# Nanobody design against cilia- and flagella-associated protein 20

The target is cilia- and flagella-associated protein 20 from Eimeriidae.

Target sequence: MLPAFQSGYISILYSVGSHPLQLWARREGGGSSITKKRDDALGTTAIELRGPVPACHICCPPDPEKALGVTLPVIVLLVKNLNKLFSFEVQTVDSKGVKRRFRASNFQKTARIKPYLCTMPLRMDCGWVYVHLNLADLTRKAFGTNYVQTSRVQVHANCRLKRIFFAEYPFREDQLPEELRLPIEDITS

Starting nanobody (numbered sequentially, not by an antibody scheme): QVQLVESGGGLVQAGDSLRLSCAASGRTSSDGMSGWFRQALGKEREFVAVILLSSGSTYYTDSVKGRFTISRDNAKNTVYLQMNSLKPEDTAVYYCARDYDGDYPLDADRDEDAYWGQGTQVTVSS

A model of the two together, with the target as the first chain:
């Protein structure tokens, strides 16, 4: 259970350790896999989701009737581009109490805004990158309301993940605590 | 806005073939994903096959790879599932799904994210 007042950074996935997916439910349909892998470029363990996008995902929290309750407005994925189809979604609640969903994918060319869903193209450089969304900014721009909290995060194949965390403010990479940075010199977002 | 009408299901013997059709009516996107999911009695709905409508790229679950072929006819706004060498374990209700205007991905667990057909029963006897 997260505290009512939140600040700094809140991590919901970290690939290192014995139970990196303990906060996540897994869907591992036919032709897909969700595994721990040592990544040579990263120099440590990553979580790999591989397979057809509709068949393979992880979702946090694992109980579909629960919500995260993260109020920090910037979500960050430390993710490896595998040059395959990739998508993720963040479910939020806004100041009017309305559930608003933000979905990013690398197989979509234009952003689309619907009453409850905003979908957007995701451009990723090669290799390990930071992918981040300013949910407060997106909520205001897409729906004309204010962000309150994130209730759920879902990540589909295909990717490798090192960490997923929330931040209080938009950031430059050199402003992050070292434990939240990629150890790779050539990092882009 | 989009309605999906499935057809082609039925009762067959193991080793037989069937072809399912999914005709879409209404306004559709050329850069979306369409596919087939199935739900056997007492089981969760599972992914079977999808096709990217713009590129024609296809993806299959392992248990049907080499036996099933998904295809499209963009002029008729129809997607097909050719099912060869059917096995009793293929018995299920088969659902056609199509994403909203390229809103990837389709998801077996989320009815509200896509248009879905009513389903067509496929029964394979031994």
């Amino acid at each position: 259970m997260l505290p009512a007042f939140q600040s700094g950074y809140i991590s919901i996935l970290y690939s290192v350790g014995s139970h990196p997916l303990q906060l996540w439910a897994r869907r591992e349909g036919g032709g897909s896999s969700i595994t721990k892998k040592r990544d040579d470029a990263l120099g440590t363990t990553a979580i790999e989701l591989r397979g057809p996008v509709p068949a393979c995902h992880i979702c946090c929290p694992p109980d579909p009737e629960k919500a995260l309750g993260v109020t920090l407005p910037v979500i960050v994925l430390l993710v490896k581009n595998l040059n395959k189809l990739f998508s993720f979604e963040v479910q939020t609640v806004d100041s009017k109490g309305v559930k608003r969903r933000f979905r990013a994918s690398n197989f979509q060319k234009t952003a689309r805004i619907k009453p409850y869903l905003c979908t957007m193209p995701l451009r990723m450089d090669c290799g390990w990158v930071y992918v981040h969304l300013n949910l407060a900014d997106l909520t205001r721009k897409a729906f004309g309301t204010n962000y309150v909290q994130t209730s759920r995060v879902q990540v589909h194949a295909n990717c490798r993940l090192k960490r997923i965390f929330f931040a209080e403010y938009p950031f430059r990479e050199d402003q992050l605590p070292e434990e939240l940075r990629l150890p790779i010199e050539d990092i882009t977002s | 806005q989009v309605q999906l009408v499935e057809s082609g299901g039925g009762l067959v013997q193991a080793g037989d073939s069937l072809r399912l059709s999914c005709a879409a009516s209404g306004r559709t996107s050329s850069d979306g994903m369409s596919g087939w999911f199935r739900q056997a009695l007492g089981k969760e709905r599972e992914f079977v096959a999808v096709i990217l409508l713009s590129s024609g790229s296809t993806y299959y679950t392992d248990s049907v790879k080499g036996r099933f072929t998904i295809s499209r006819d963009n002029a008729k706004n129809t997607v097909y599932l050719q099912m060869n060498s059917l096995k009793p374990e293929d018995t299920a209700v088969y659902y056609c799904a199509r994403d909203y205007d390229g809103d990837y991905p389709l998801d077996a667990d989320r009815d509200e994210d896509a248009y879905w057909g009513q389903g067509t029963q496929v029964t394979v006897s031994s």

All structures and outcomes here are model predictions, and none has been checked by experiment.

## CDR3 and its neighboring loops

Step 1 makes the swap Y100K in the binder's CDR3, where the tyrosine only grazes target K114. The swap is predicted to improve binding and becomes the baseline. K100 forms a backbone hydrogen bond to target K114, and binder D103 settles against target K114 and L117. Since the new bond uses the backbone, the gain may reflect how the loop sits more than the added charge.

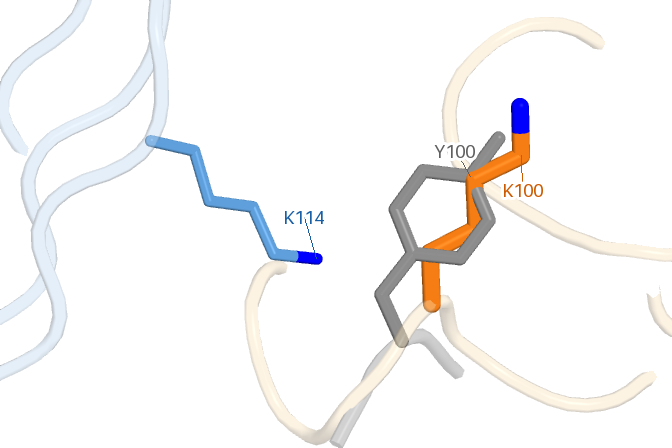
Y100K beside target K114, with the old side chain in gray, the new one in orange and target residues in blue. These views use one predicted model apiece and draw its polar contacts as dashes; some don't hold up in repeat predictions, and the text doesn't count them.

Step 2 combines P105Q, L106F and R110I. The proline rests against target V53, R103, F107 and H156, and the leucine against target P54. The arginine forms a salt bridge with target E89, close to the like charge of target R101. The calculation strongly disfavors the set and finds no reliable binding pose. Altered packing and a lost charge pair could both contribute.

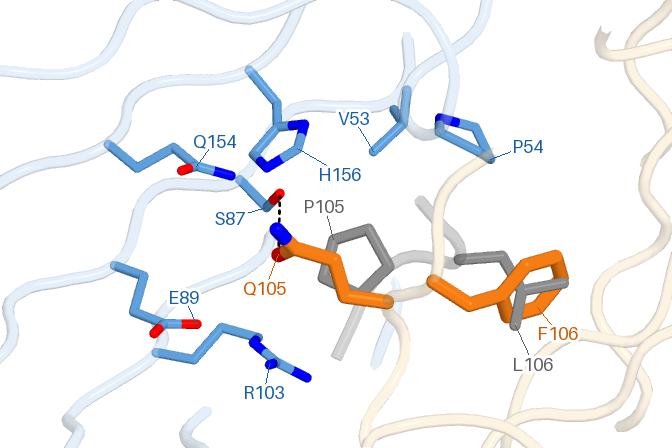
P105Q and L106F with target V53, P54, S87, E89, R103, Q154 and H156.

Step 3 tries D107N, replacing an aspartate that hydrogen-bonds to target Q154. This is predicted to impair binding. The asparagine merely brushes target P54, H57 and Q154. The two side chains are similar in size, so the carboxylate's charge or its ability to accept hydrogen bonds probably matters.

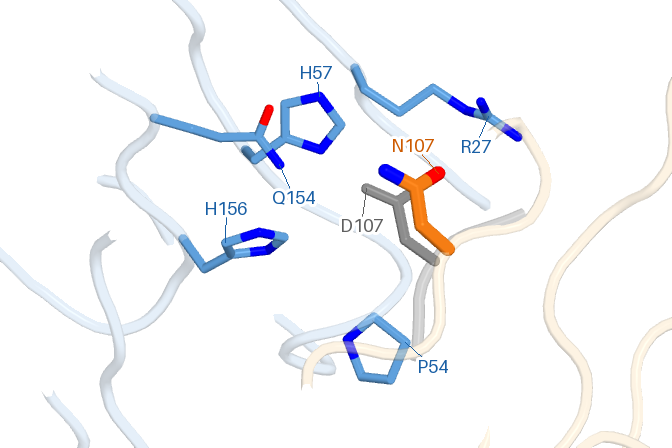
D107N with target R27, P54, H57, Q154 and H156.

Step 4 brings together D31T, L52G and Y104Q. In the baseline, D31 in CDR1 pairs with target R112, and L52 in CDR2 touches target L85. Y104 lies against target E89 and makes a backbone hydrogen bond to target R103. Predicted binding falls sharply, and the model cannot place the binder with confidence. A salt bridge and two packing side chains go at once, so no single loss can be blamed.

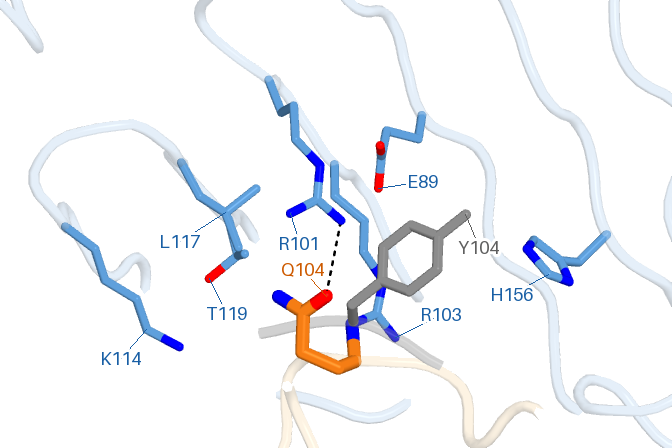
Y104Q with target E89, R101, R103, K114, L117, T119 and H156.

Step 5 introduces D101P, G102K and D107S. Binder D101 and G102 make backbone hydrogen bonds to target R112 and R103, respectively. D101 also touches target K114, and D107 bonds to target Q154. The trio is heavily disfavored, with no dependable pose. Proline may distort the loop, lysine brings positive charge to an already basic surface, and serine may fall short of target Q154.

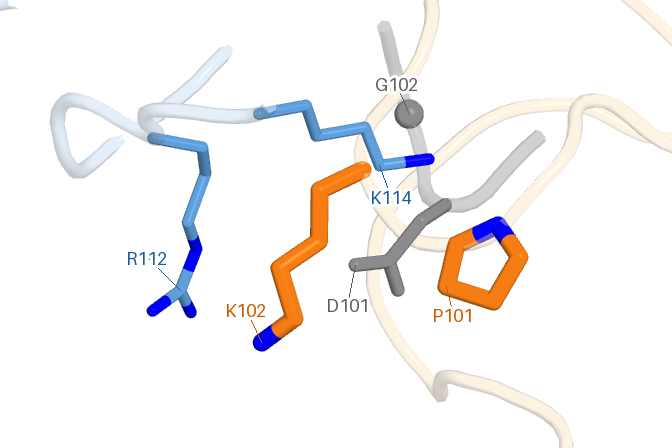
G102K and D101P with target R112 and K114.

Step 6 tests M33S, Y59R and D103E. The methionine contacts target V53 and F107, and the tyrosine target L85. The aspartate has a backbone hydrogen bond to target R103, a salt bridge with target K114 and contact with target L117. Together the swaps are predicted to impair binding severely. S33 has no lasting contact, R59 lies against target P52, and E103 only skims target R103. Glutamate keeps the charge but loses the salt bridge, hinting that length matters, though the other swaps may have shifted the binder.

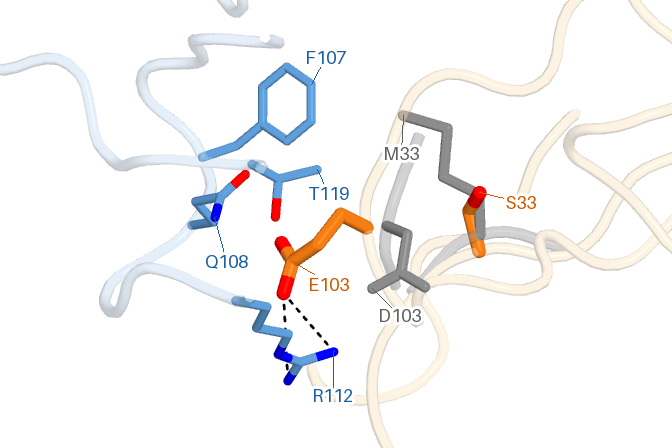
D103E and M33S, with the old binder laid onto the new pose, near target F107, Q108, R112 and T119.

## Around target P54, E89 and Q154

Step 7 makes V50L, Y104W and L106I. The valine and leucine both touch target P54, while the tyrosine meets target E89 and bonds through the backbone to target R103. The calculation disfavors this variant. I106 keeps its contact, but L50 leaves target P54 and just reaches target L85. W104 keeps the backbone bond and now lies against target P54 and F107. Binder F37 also meets target P54, while binder M33 loses target V53. The added bulk may rearrange this patch without improving its fit.

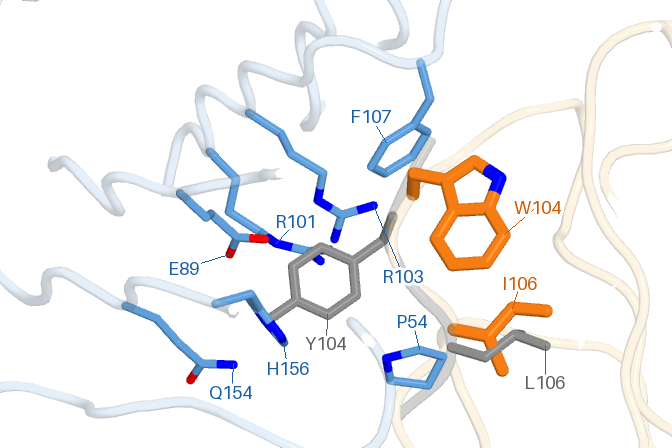
Y104W and L106I with target P54, E89, R101, R103, F107, Q154 and H156.

Step 8 changes only R110S, removing the arginine that pairs with target E89 near target R101. Binding is predicted to weaken. The serine finds no steady partner, and binder P105 gains target S87 as binder M33 loses target V53. In this baseline, the salt bridge seems to be worth more than relief from the nearby like charge.

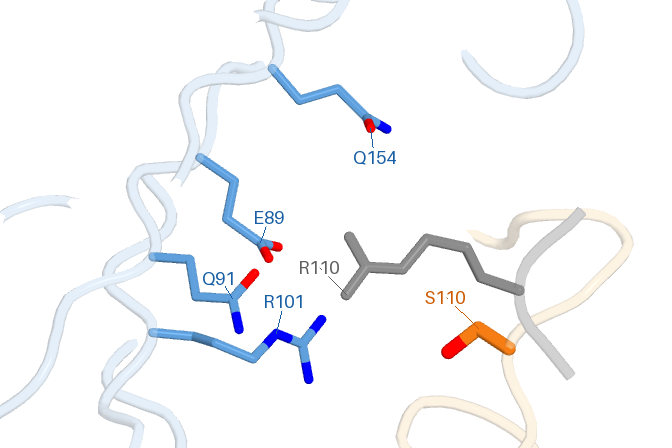
R110S with target E89, Q91, R101 and Q154.

Step 9 returns to the aspartate bonded to target Q154, with D107R. The predicted impairment is large, and no credible pose emerges. Arginine is much longer, reverses the charge and is a poor hydrogen-bond acceptor. Along with the asparagine result, this suggests a preference for a short acidic side chain.

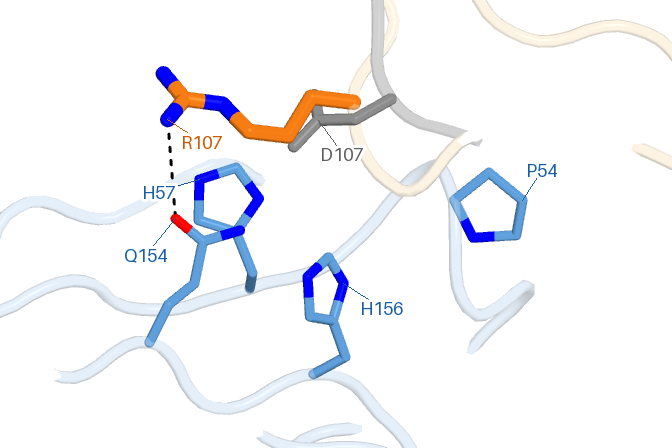
D107R with target P54, H57, Q154 and H156.

Step 10 combines S57D, Y104F and L106F. The serine has no regular target contact, the tyrosine meets target E89 and R103, and the leucine sits against target P54. The set is strongly disfavored, leaving the binder's placement uncertain. L106F also appears in step 2, so a ring may crowd target P54, but neither step isolates it.

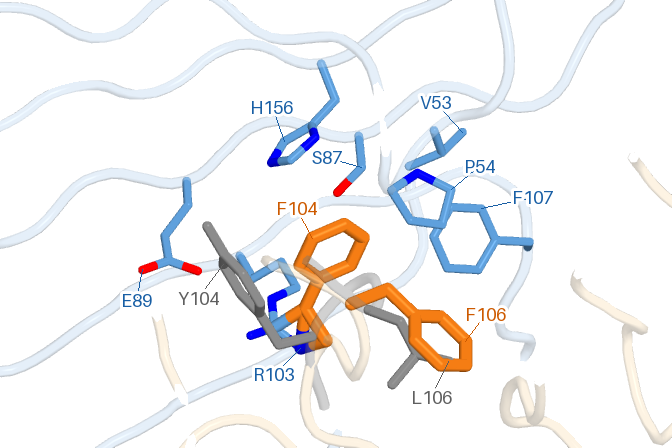
Y104F and L106F with target V53, P54, S87, E89, R103, F107 and H156.

Step 11 tries R110F on its own, again replacing the partner of target E89. It is predicted to impair binding greatly, and the model settles on no trustworthy pose. Like serine, phenylalanine cannot form the salt bridge. Its larger penalty may come from putting a rigid, nonpolar ring among charged residues.

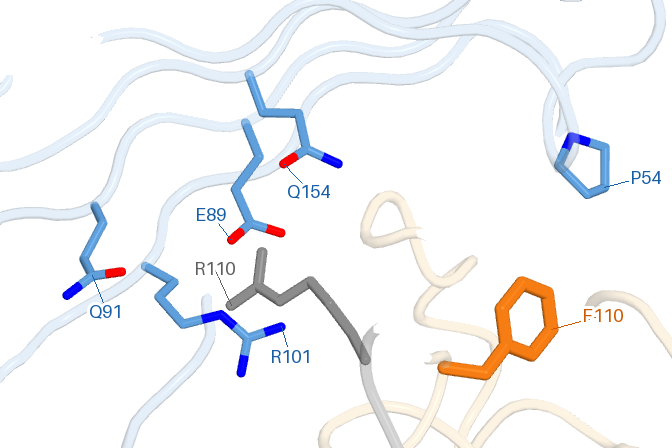
R110F, with the variant laid onto the earlier design's pose, near target P54, E89, Q91, R101 and Q154.

## Around target L85, F107 and the basic patch

Step 12 makes M33A, L52A and G102V. The methionine touches target V53 and F107, the leucine touches target L85, and the glycine backbone bonds to target R103. The calculation disfavors this by a wide margin and yields no convincing complex. The alanines remove hydrophobic surface, and valine may restrict a backbone shape that glycine allows.

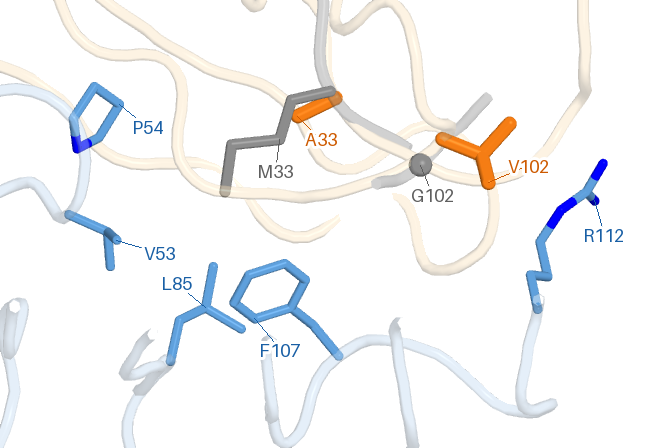
M33A and G102V with target V53, P54, L85, F107 and R112.

Step 13 introduces S57R, Y104H and P105G. The serine has no steady partner, the tyrosine contacts target E89 and R103, and the proline lies against target V53, R103, F107 and H156. The combination is predicted to improve binding greatly and becomes the baseline. H104 lies against target F107 and Q108 and hydrogen-bonds to the backbone of the former. R57 and G105 only lightly touch target L85 and R103, respectively.

Elsewhere, binder D103 gains a salt bridge with target R112 and a hydrogen bond to target T119, and binder A108 forms a backbone-to-backbone bond with target P54. Some packing against target V53 and K114 is lost. Glycine may free CDR3 to reseat with histidine as an anchor, although the step does not separate their effects.

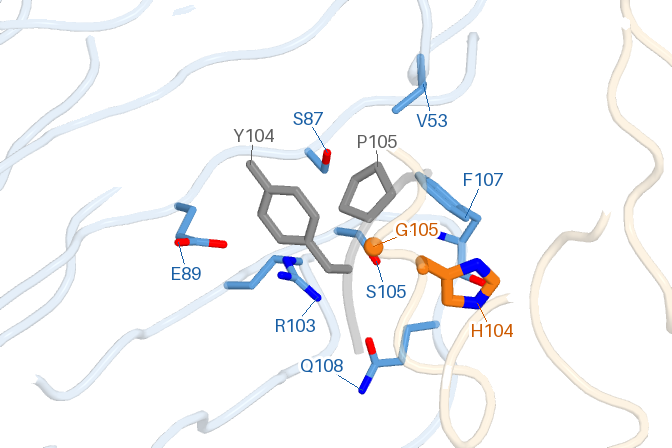
Y104H and P105G with target V53, S87, E89, R103, S105, F107 and Q108.

Step 14 tests L52N, D103L and R110N. The leucine contacts target L85, and the arginine pairs with target E89. The aspartate forms salt bridges with target R112 and K114 and hydrogen bonds with target T119 and R103. Predicted binding is far poorer. L103 keeps the backbone bond to target R103 and touches target L117, but the salt bridges are gone, as is the one from binder D101 to target K114. N52 loses contact, and N110 hardly reaches target R103. The lost charge pairs probably outweigh new packing by binder D107 against target P54 and H156.

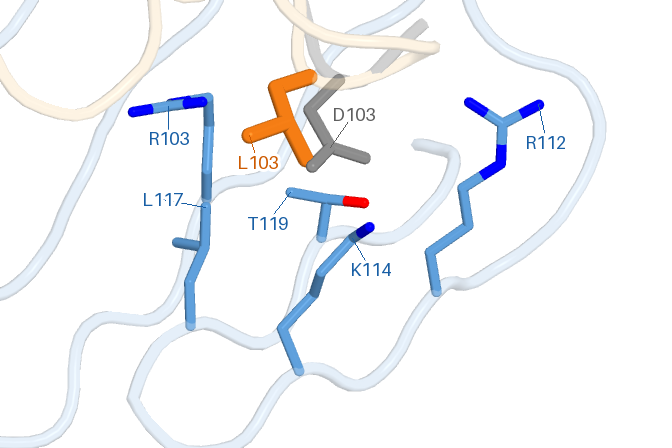
D103L with target R103, R112, K114, L117 and T119.

Step 15 combines D101E, G102F and R110S. The aspartate and glycine both make backbone hydrogen bonds to target R112. The aspartate also pairs with target K114, and the arginine with target E89. The calculation strongly disfavors the variant. E101 only grazes target R112 and K114, F102 leans on target R112 without the bond, and S110 has no stable contact. Binder D103 and H104 lose their hydrogen bonds to target T119 and F107, suggesting that the larger side chains displace the loop. R110S, disfavored alone earlier, may add to the cost.

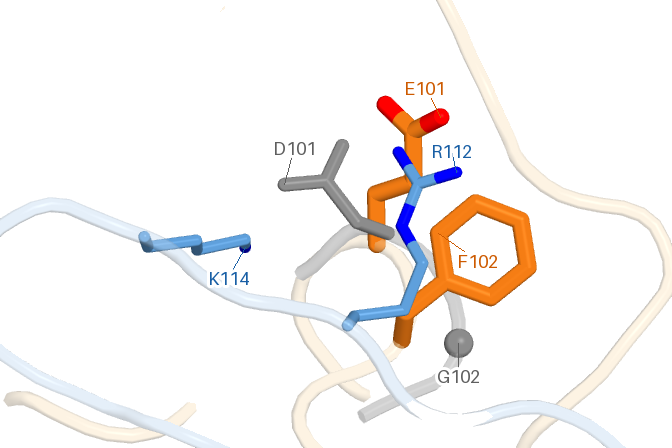
D101E and G102F with target R112 and K114.

## CDR2 and the target loop at P52 to A55

Step 16 makes R57G, removing a side chain that just brushes target L85. Predicted binding is essentially unchanged, and the baseline keeps R57. The glycine makes no steady contact. The arginine therefore seems dispensable, which points to the CDR3 swaps as the source of the gain in step 13.

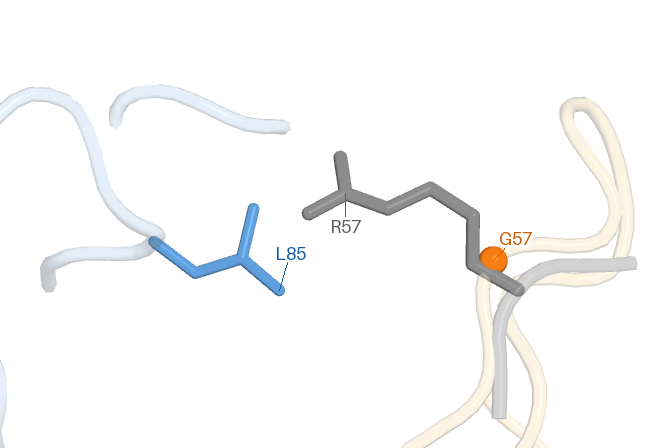
R57G beside target L85.

Step 17 brings in Y59Q, K100Y and E112D. The tyrosine rests against target P52 and L85, while the lysine and glutamate make only faint contact with target K114 and R101, respectively. The calculation favors the set, and it becomes the baseline. Q59 keeps both contacts and adds a hydrogen bond to the backbone of target V53. Y100 makes a backbone bond to target K114, and D112 has no steady partner.

Binder L52, R57 and D62 gain contacts with target F107, L85 and G30, respectively, while binder M33 loses target P54 and binder G102 and D103 lose bonds to target R112. The glutamine's new bond is a plausible contributor, but it is not tested alone. Undoing step 1 within a favored set suggests that the best residue at position 100 depends on the surrounding loop.

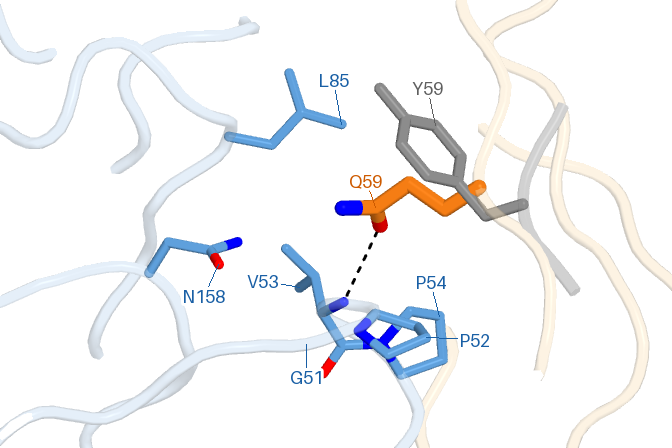
Y59Q with target G51, P52, V53, P54, L85 and N158.

Step 18 tries A108W, at an alanine whose backbone bonds to that of target P54. The swap is predicted to impair binding, so the baseline stands. Tryptophan spreads across target R27, G29, P54 and A55, but the backbone bond disappears and binder L106 loses target P54. The ring probably wedges the loop away from the target.

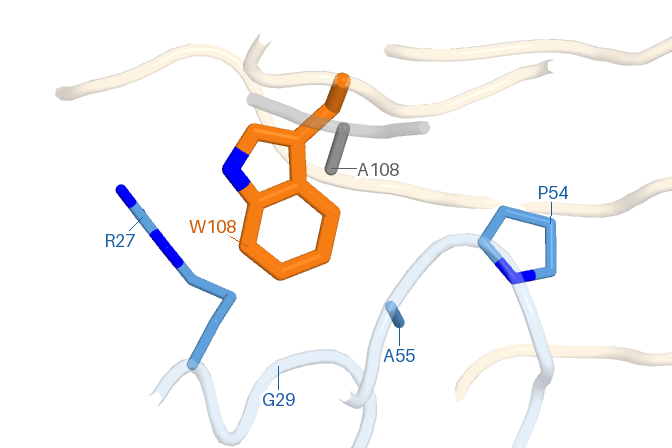
A108W with target R27, G29, P54 and A55.

## What the target wants from a binder

The best design comes from step 17 and carries S57R, Y59Q, Y104H, P105G and E112D. It has a confidently modeled interface and is predicted to bind far better than the starting nanobody.

Final sequence: QVQLVESGGGLVQAGDSLRLSCAASGRTSSDGMSGWFRQALGKEREFVAVILLSSGRTQYTDSVKGRFTISRDNAKNTVYLQMNSLKPEDTAVYYCARDYDGDHGLDADRDDDAYWGQGTQVTVSS

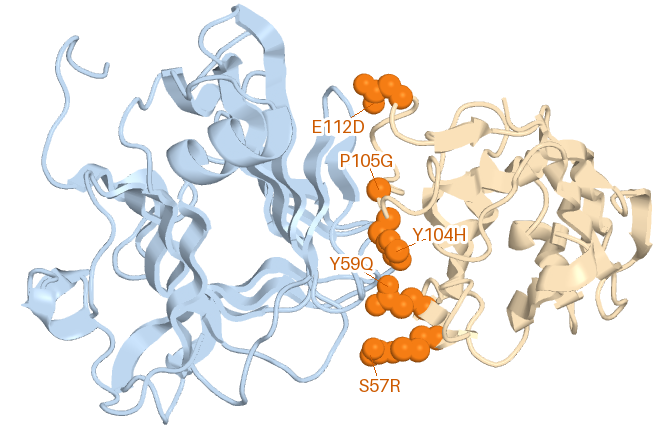
The whole final complex, with the target in pale blue, the binder in pale orange and side chains that differ from the start as orange spheres.

The predictions favor an acidic CDR3 against this largely basic surface. Binder D101 and D103 make backbone bonds to target R112 and R103, D107 bonds to target Q154, D109 pairs with target R27, and D113 pairs with target R101 and R103. D107 has the clearest support from single swaps, while D109 and D113 are never varied. R110 is also preferred over serine or phenylalanine, although its salt bridge with target E89 is absent from the final model.

Nonpolar side chains supply much of the packing: binder F47, V50 and L106 around target P54, and M33 and L52 at target F107 and L85. The favored sets add H104 against target F107 and Q108, a flexible G105, and Q59 bonded to the backbone of target V53. Position 57 appears tolerant.

The calculation disfavors removing the charge at binder position 107 and adding bulk at 108. On the weaker evidence of combined swaps, it also argues against replacing the aspartates at 101 and 103, even with glutamate, enlarging G102, placing a ring at 106, or trimming M33 and L52.